Nanobody mutations at a helix and loop surface of a Brachyspira thermonuclease family protein

The binder, a nanobody, covers a surface of helices and adjoining loops on its target, a thermonuclease family protein from Brachyspira. The helices present leucines, aromatic rings, asparagines and glutamates, while one loop adds aspartates and a valine.

Target sequence: MDGDTISYNNNLYRFIGIDAPELEQVYGKEARDYVSNLIKNSDKVSMLVSSYDIFDRILCHVLIDDVPLAYYMIEEKLAKETVLKYGDNGFSEIASNIVYLSKFQGRRKFTDPARYRRENR

Starting binder sequence: DVQLVESGGGSVQAGGSLRLSCAASGKDVLIKYMGWFRQAPGKEREGVAAGFTLSNGRYYADSVKGRFTVSLDNAENTVYLQMNSLKPEDTALYYCAAGVRLSLRPLRQEYYDYWGQGTQVTVSS

Computed backbone of the complex, before any changes:
């Protein structure tokens, strides 16, 4: 489990619209722990499921007390938005807000995870 | 620098209705929550209702669920509180508040950054 995935009931869930640092990357464990704390400290967690990826992960938005988890991750600068590259996954309002929040918050705390993966194989 | 102006308070008989409004002014701040709090004499200020500006999230104290409705007009930066089936227990000074941070507890006053001066609601028997 890292900052953009969780496992539950033998299923792996991938959060859409964002990309969190890898566990080995700077802030990787902080991003994971922040997600865990959001889930632990909420009254209600629900999911909006989009599809499956090629690794059989469930692509979803997680809602923390009716607020998308992605918004929290962007606000804390613990995830990069990926909407501009990969689209809205069927949730246009949430996707637009992810992009908007990303631009409003400025620079993230870590190297782009996709770039990190390419440079550190 | 956000300024909040409440209106719509007044006196009404039990069972009646009132609609409060609160307009936010000021620039360069993304408001994420607008909420209503109230304080009766001799009591602590309590959260009543709040709305999330970036989706349809709406939050209510148990004491007002089904009777009060919070709504937002994002184009006018205005929050409303429709108060139906009013009870004498609803008598209080009602404050509008705005928060610029995401919060797991949108009815907790410590998560709000800007406050109005309040508008009095009095419900007589």
């Amino acid at each position: 489990m890292d900052g953009d995935t969780i496992s539950y009931n033998n299923n792996l869930y991938r959060f859409i619209g964002i990309d969190a640092p890898e566990l080995e990357q700077v802030y990787g464990k902080e991003a994971r722990d922040y997600v865990s704390n959001l889930i632990k400290n909420s009254d209600k967690v629900s999911m909006l499921v989009s599809s499956y990826d090629i690794f059989d992960r469930i692509l979803c938005h997680v809602l923390i007390d009716d607020v998308p988890l992605a918004y929290y991750m962007i606000e804390e600068k613990l995830a990069k938005e990926t909407v501009l590259k990969y689209g809205d996954n069927g949730f246009s309002e949430i996707a637009s807000n992810i992009v908007y929040l990303s631009k409003f918050q400025g620079r993230r705390k870590f190297t782009d995870p996709a770039r990190y993966r390419r440079e550190n194989r | 620098d956000v300024q909040l102006v409440e209106s719509g308070g007044g006196s009404v008989q039990a069972g009646g209705s009132l609609r409060l409004s609160c307009a936010a002014s000021g620039k360069d701040v993304l408001i994420k929550y607008m909420g209503w709090f109230r304080q009766a004499p001799g009591k602590e200020r309590e959260g009543v209702a709040a709305g999330f500006t970036l989706s349809n999230g709406r939050y209510y104290a148990d004491s007002v669920k089904g009777r009060f409705t919070v709504s937002l007009d994002n184009a006018e930066n205005t929050v409303y509180l429709q108060m139906n089936s009013l009870k004498p227990e609803d008598t209080a000074l009602y404050y509008c508040a705005a928060g610029v941070r995401l919060s797991l507890r949108p009815l907790r006053q410590e998560y709000y950054d800007y406050w109005g001066q309040g508008t009095q609601v009095t419900v007589s028997s």

Every structure and binding outcome here comes from computation rather than experiment. Residues are numbered sequentially along each chain, without an antibody numbering scheme. All mutations are in the binder, and each mutant is built on the running best, which it replaces only by outperforming it.

Mutant 1. The mutations are serine 103 to threonine and aspartate 113 to asparagine, both in CDR3. Ser103 makes a backbone hydrogen bond to target Tyr72, and Asp113 has no lasting target contact. Predicted binding is stronger, and both mutations are carried forward. Thr103 keeps the hydrogen bond and Asn113 stays free. Binder Lys32 stops packing against target Glu75, and binder Arg105 loses a salt bridge to target Asp65, so the contacts do not explain the gain.

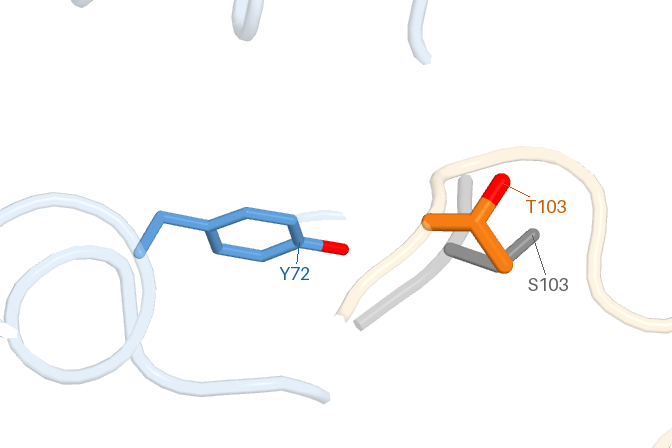
Serine 103 to threonine beside target Tyr72, with the old side chain gray, the new one orange and the target blue. Each close-up shows one of several predicted models, with close polar atoms joined by dashes; the text counts only contacts that most of the models share.

Mutant 2. Leucine 30 to serine in CDR1 is paired with leucine 104 to phenylalanine in CDR3. Leu30 rests against target Tyr100 and Phe104, and Leu104 against target Leu38, Asn41 and Tyr72. The pair is predicted to be very harmful. No reliable binding pose emerges. Serine probably gives up hydrophobic contact and phenylalanine may be too bulky, but their effects cannot be separated.

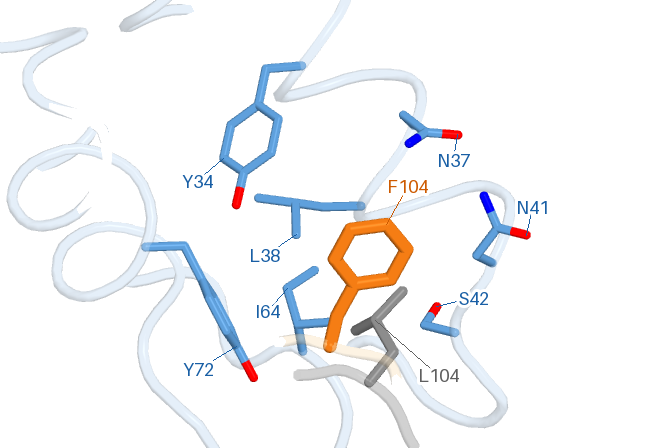
Leucine 104 to phenylalanine, with target residues including Leu38, Asn41, Ile64 and Tyr72.

Mutant 3. CDR3 receives arginine 101 to tyrosine and leucine 104 to glycine. Arg101 forms a salt bridge with target Glu76, while Leu104 lies against target Leu38, Asn41 and Tyr72. This mutant underperforms in silico. Tyr101 finds no stable partner, and Gly104 only grazes the target. Binder Arg105 gains salt bridges to target Asp43 and Asp65, and CDR2 packing shifts, apparently without making up for the lost charge pair and leucine contacts.

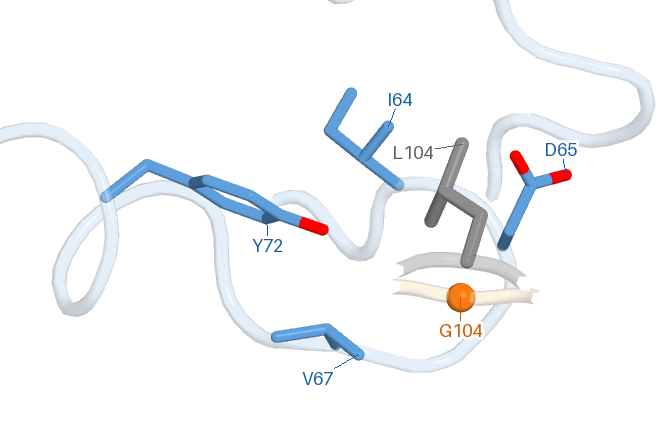
Leucine 104 to glycine near target Ile64, Asp65, Val67 and Tyr72, with the old binder laid onto the new pose.

Mutant 4. The sole mutation is leucine 54 to arginine in CDR2. Leu54 nestles against target Tyr71, Asn97 and Leu101, with a backbone hydrogen bond to Asn97. Predicted binding is far weaker. The binder can no longer be placed with confidence, which suggests that this largely hydrophobic site cannot accommodate a long, charged side chain.

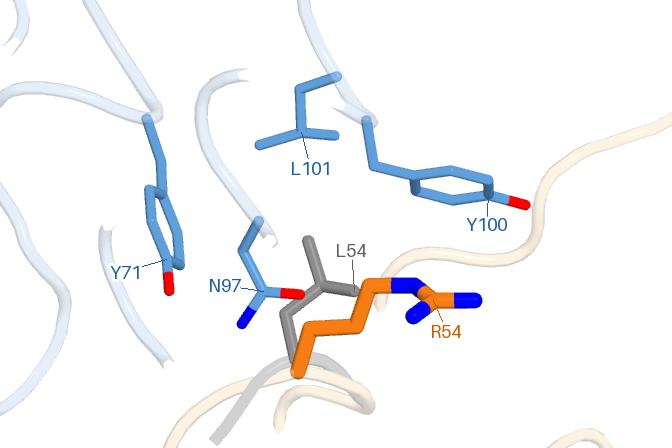
Leucine 54 to arginine among target Tyr71, Asn97, Tyr100 and Leu101.

Mutant 5. Lysine 32 to histidine in CDR1 accompanies tyrosine 59 to asparagine in CDR2. Lys32 forms a salt bridge with target Glu75, and Tyr59 hydrogen bonds to the backbone of target Asp65. Together the mutations are predicted to diminish binding. His32 packs against Glu75 and hydrogen bonds to it, whereas Asn59 makes no lasting contact. Mostly neutral histidine may be a poor substitute for a positive charge, and asparagine is probably too short to reach the loop.

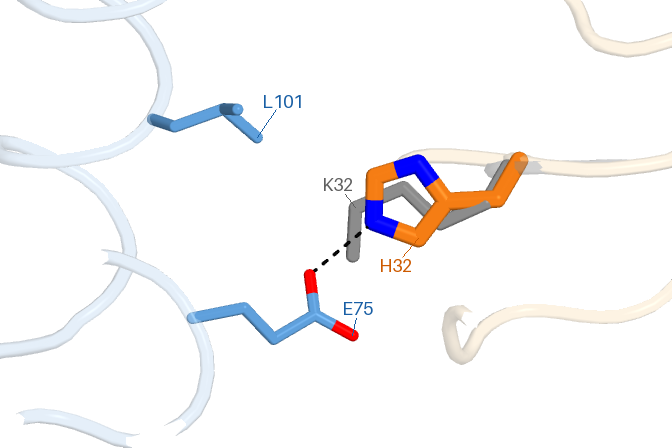
Lysine 32 to histidine beside target Glu75 and Leu101.

Mutant 6. This mutant combines leucine 54 to phenylalanine with leucine 104 to glutamate. Leu54 contacts target Tyr71, Asn97 and Leu101, and Leu104 contacts target Leu38, Asn41 and Tyr72. It underperforms by a wide margin in silico. The modelled complex is too uncertain to show contacts. The ring may crowd its site, and glutamate would bring a negative charge to a hydrophobic patch near target Asp65; either could be responsible.

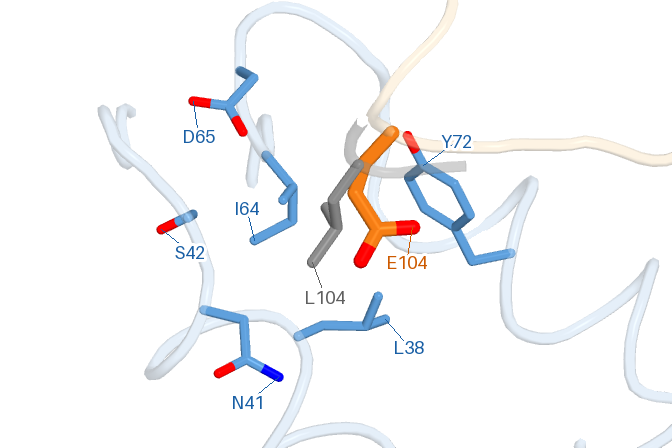
Leucine 104 to glutamate, with target residues including Leu38, Asn41, Asp65 and Tyr72.

Mutant 7. Tyrosine 33 to glutamate in CDR1 comes with leucine 54 to isoleucine. Tyr33 only brushes target Val67 and Tyr72, while Leu54 sits against target Tyr71, Asn97 and Leu101. Predicted binding is much weaker, and no dependable pose is found. Isoleucine branches closer to the backbone and may fit less well, while glutamate removes a ring that may support the binder's loops and adds negative charge facing an acidic surface.

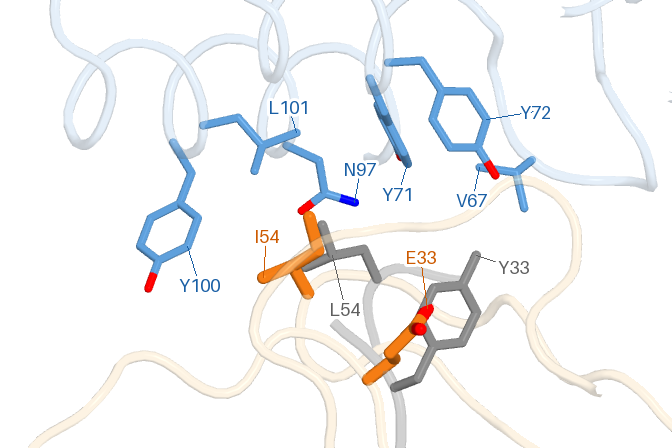
Leucine 54 to isoleucine and tyrosine 33 to glutamate, with target residues including Val67, Tyr71, Tyr72 and Leu101.

Mutant 8. CDR2 receives phenylalanine 52 to alanine and asparagine 56 to glycine. Phe52 leans on target Val67 and Tyr71, and Asn56 has no stable target partner. The pair is predicted to boost binding and joins the running best. Ala52 and Gly56 only skim target Val67 and Asp66, respectively. However, binder Leu30 and Lys32 now pack against target Leu101, and binder Leu54 adds a backbone hydrogen bond to target Tyr71. The smaller residues may let neighbouring positions settle closer, though neither can be credited alone.

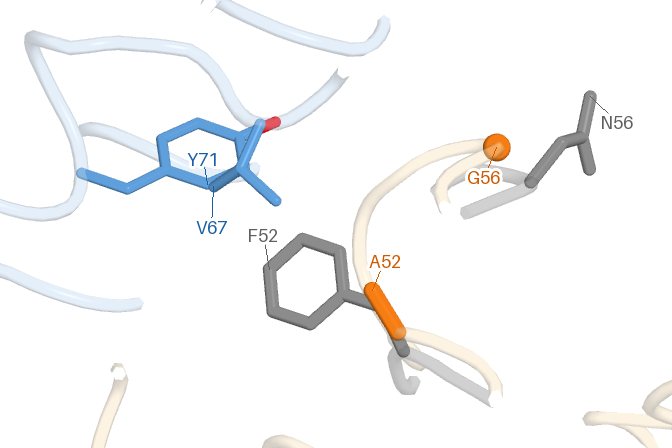
Phenylalanine 52 to alanine and asparagine 56 to glycine, with target Val67 and Tyr71.

Mutant 9. Glycine 57 to alanine adds a methyl group to a CDR2 residue in slight contact with target Asp66. The mutation is predicted to be harmful. Ala57 packs against Asp66, but hydrogen bonds disappear between binder Ser55 and the Asp66 backbone, and between binder Leu54 and target Tyr71. Glycine probably permits a loop shape that a side chain disturbs.

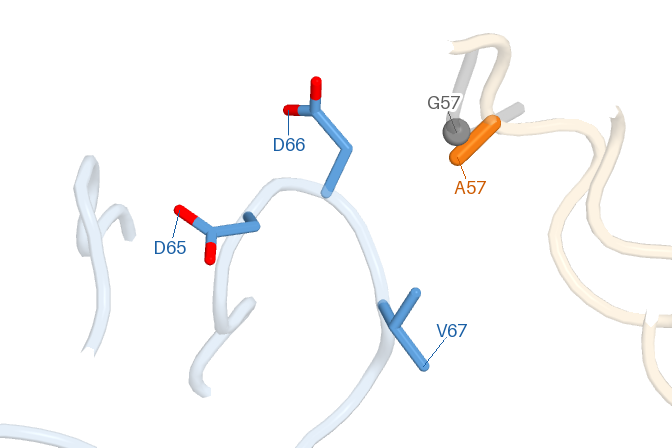
Glycine 57 to alanine beside target Asp65, Asp66 and Val67.

Mutant 10. The mutations are lysine 32 to alanine and, in CDR3, arginine 108 to aspartate. Lys32 pairs with target Glu75 and lies against target Leu101, while Arg108 makes no persistent target contact. They are predicted to diminish binding sharply, leaving no credible pose. Losing the lysine's contacts is a plausible cause, but both mutations also make the binder more negative against an acidic site.

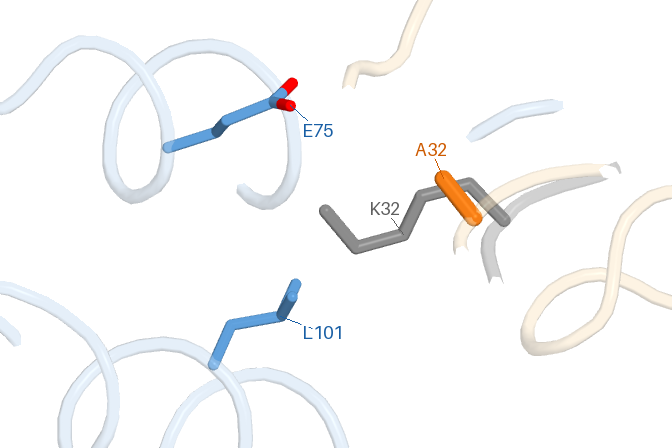
Lysine 32 to alanine beside target Glu75 and Leu101.

Mutant 11. Tyrosine 33 to methionine is combined with glycine 57 to histidine. Tyr33 lightly touches target Val67 and Tyr72, as Gly57 does target Asp66. In silico, this mutant underperforms severely. Its position on the target is uncertain. Histidine may distort CDR2, as alanine appeared to, although loss of the tyrosine ring could also matter.

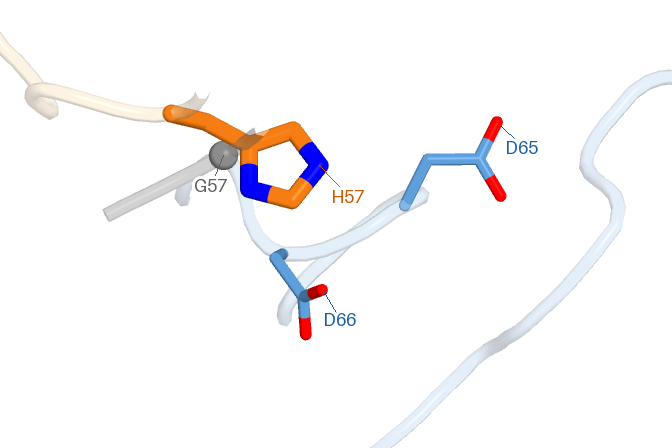
Glycine 57 to histidine beside target Asp65 and Asp66.

Mutant 12. Leucine 30 to lysine accompanies leucine 104 to valine. In the running best, Leu30 covers target Tyr100, Leu101 and Phe104, and Leu104 meets target Leu38 and Asn41. The combination is predicted to be highly harmful and yields no trustworthy pose. Lysine would put a charge on a hydrophobic patch, and valine may be too short to replace leucine.

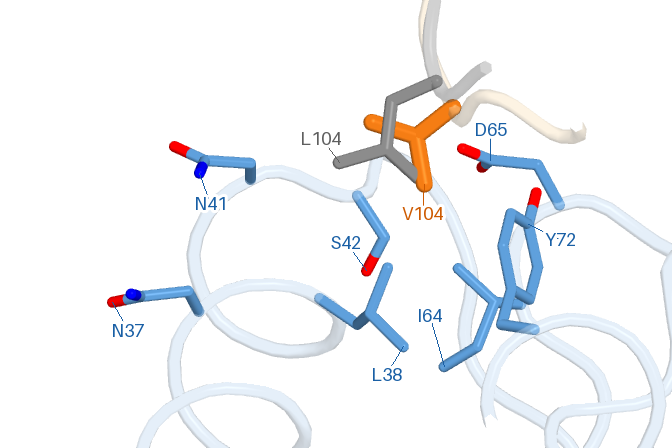
Leucine 104 to valine, with target residues including Leu38, Asn41, Ile64 and Tyr72.

Mutant 13. Leucine 54 to isoleucine returns, now with threonine 103 to valine. Leu54 packs against target Tyr71, Asn97 and Leu101 and makes backbone hydrogen bonds to Tyr71 and Asn97; Thr103 bonds likewise to target Tyr72. Predicted binding is weaker. Ile54 packs against target Asn97, Tyr100 and Leu101, Val103 only grazes Tyr72, and those hydrogen bonds vanish. Binder Ser55 and Tyr59 also lose their bonds to the target loop, although Ser55 gains packing and binder Arg105 a salt bridge. Altered branching at position 54 may displace CDR2, but the valine could contribute too.

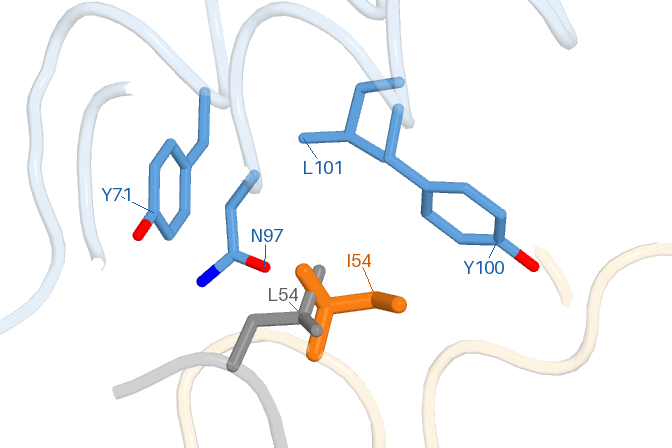
Leucine 54 to isoleucine among target Tyr71, Asn97, Tyr100 and Leu101.

Mutant 14. Tyrosine 111 to lysine alters a CDR3 residue with no lasting target contact. The mutation is predicted to be helpful and is carried forward. Lys111 also lacks a stable partner, but binder Arg101 now packs against target Glu75. The benefit is probably indirect, through a small loop adjustment or longer-range attraction to the acidic surface.

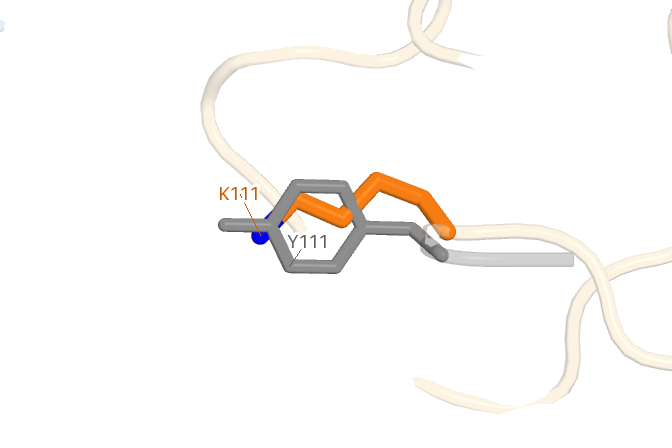
Tyrosine 111 to lysine, with no target residue close enough to be drawn.

Mutant 15. Lysine 32 to leucine is paired with the reversion of threonine 103 to serine. Lys32 forms its salt bridge with target Glu75 and contacts target Leu101, while Thr103 makes a backbone hydrogen bond to target Tyr72. The mutant underperforms the running best in silico. Ser103 keeps the bond, but Leu32 scarcely reaches Glu75 or Leu101. Binder Leu30 also loses contact with Leu101, while binder Leu104 regains Tyr72. The missing salt bridge is a likely cause, though the reversion may share in the effect.

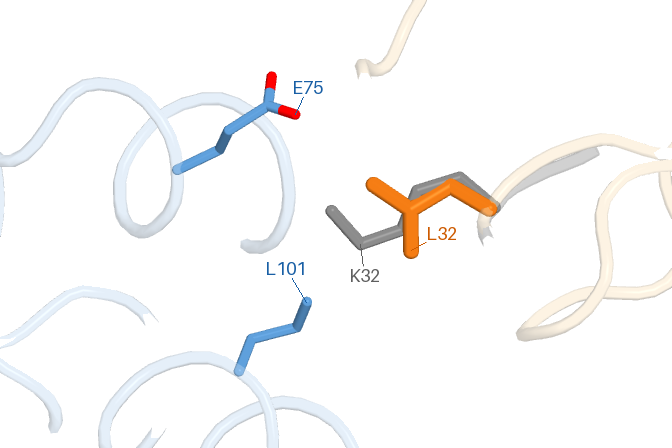
Lysine 32 to leucine beside target Glu75 and Leu101.

The overall best design is mutant 14, whose predicted binding is far stronger than that of the start and whose interface is modelled with confidence. It carries phenylalanine 52 to alanine, asparagine 56 to glycine, serine 103 to threonine, tyrosine 111 to lysine and aspartate 113 to asparagine.

Final binder sequence: DVQLVESGGGSVQAGGSLRLSCAASGKDVLIKYMGWFRQAPGKEREGVAAGATLSGGRYYADSVKGRFTVSLDNAENTVYLQMNSLKPEDTALYYCAAGVRLTLRPLRQEKYNYWGQGTQVTVSS

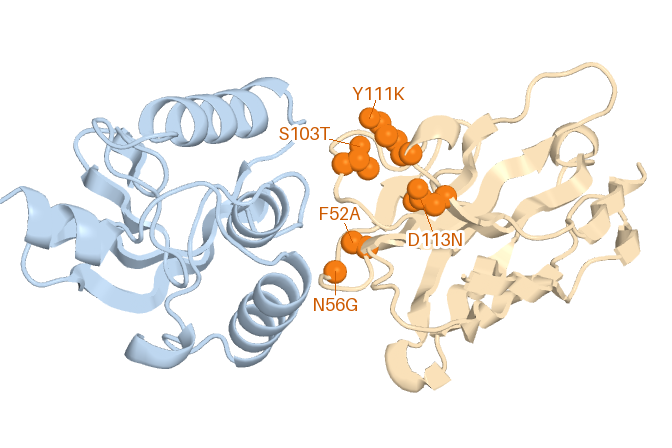
The whole final complex, with the target pale blue, the binder pale orange and side chains that differ from the start as orange spheres.

Against this target, the predictions favor leucines on the hydrophobic helical patches: binder Leu30 on target Tyr100, Leu101 and Phe104, binder Leu54 on target Tyr71, Asn97 and Leu101, and binder Leu104 on target Leu38 and Asn41. Binder Leu102, which was never varied, covers target Tyr71, Tyr72 and Glu75. They also favor positive side chains at binder positions 32 and 101, facing the acidic pair of target Glu75 and Glu76, and lysine at 111 outside the direct interface.

In CDR2, the favored arrangement has small residues at 52 and 56 and glycine at 57, with Ser55 and Tyr59 hydrogen bonding to the backbone of target Asp66 and Asp65. In CDR3, Thr103 bonds to target Tyr72, and Arg105 to the backbone of target Asn41. The predictions disfavor charging or reshaping the contact leucines, adding acidic residues, replacing binder Lys32, Tyr33 or Tyr59, and placing a side chain at 57. Of these penalties, only arginine at 54 and alanine at 57 were isolated; the rest are inferred from paired mutations.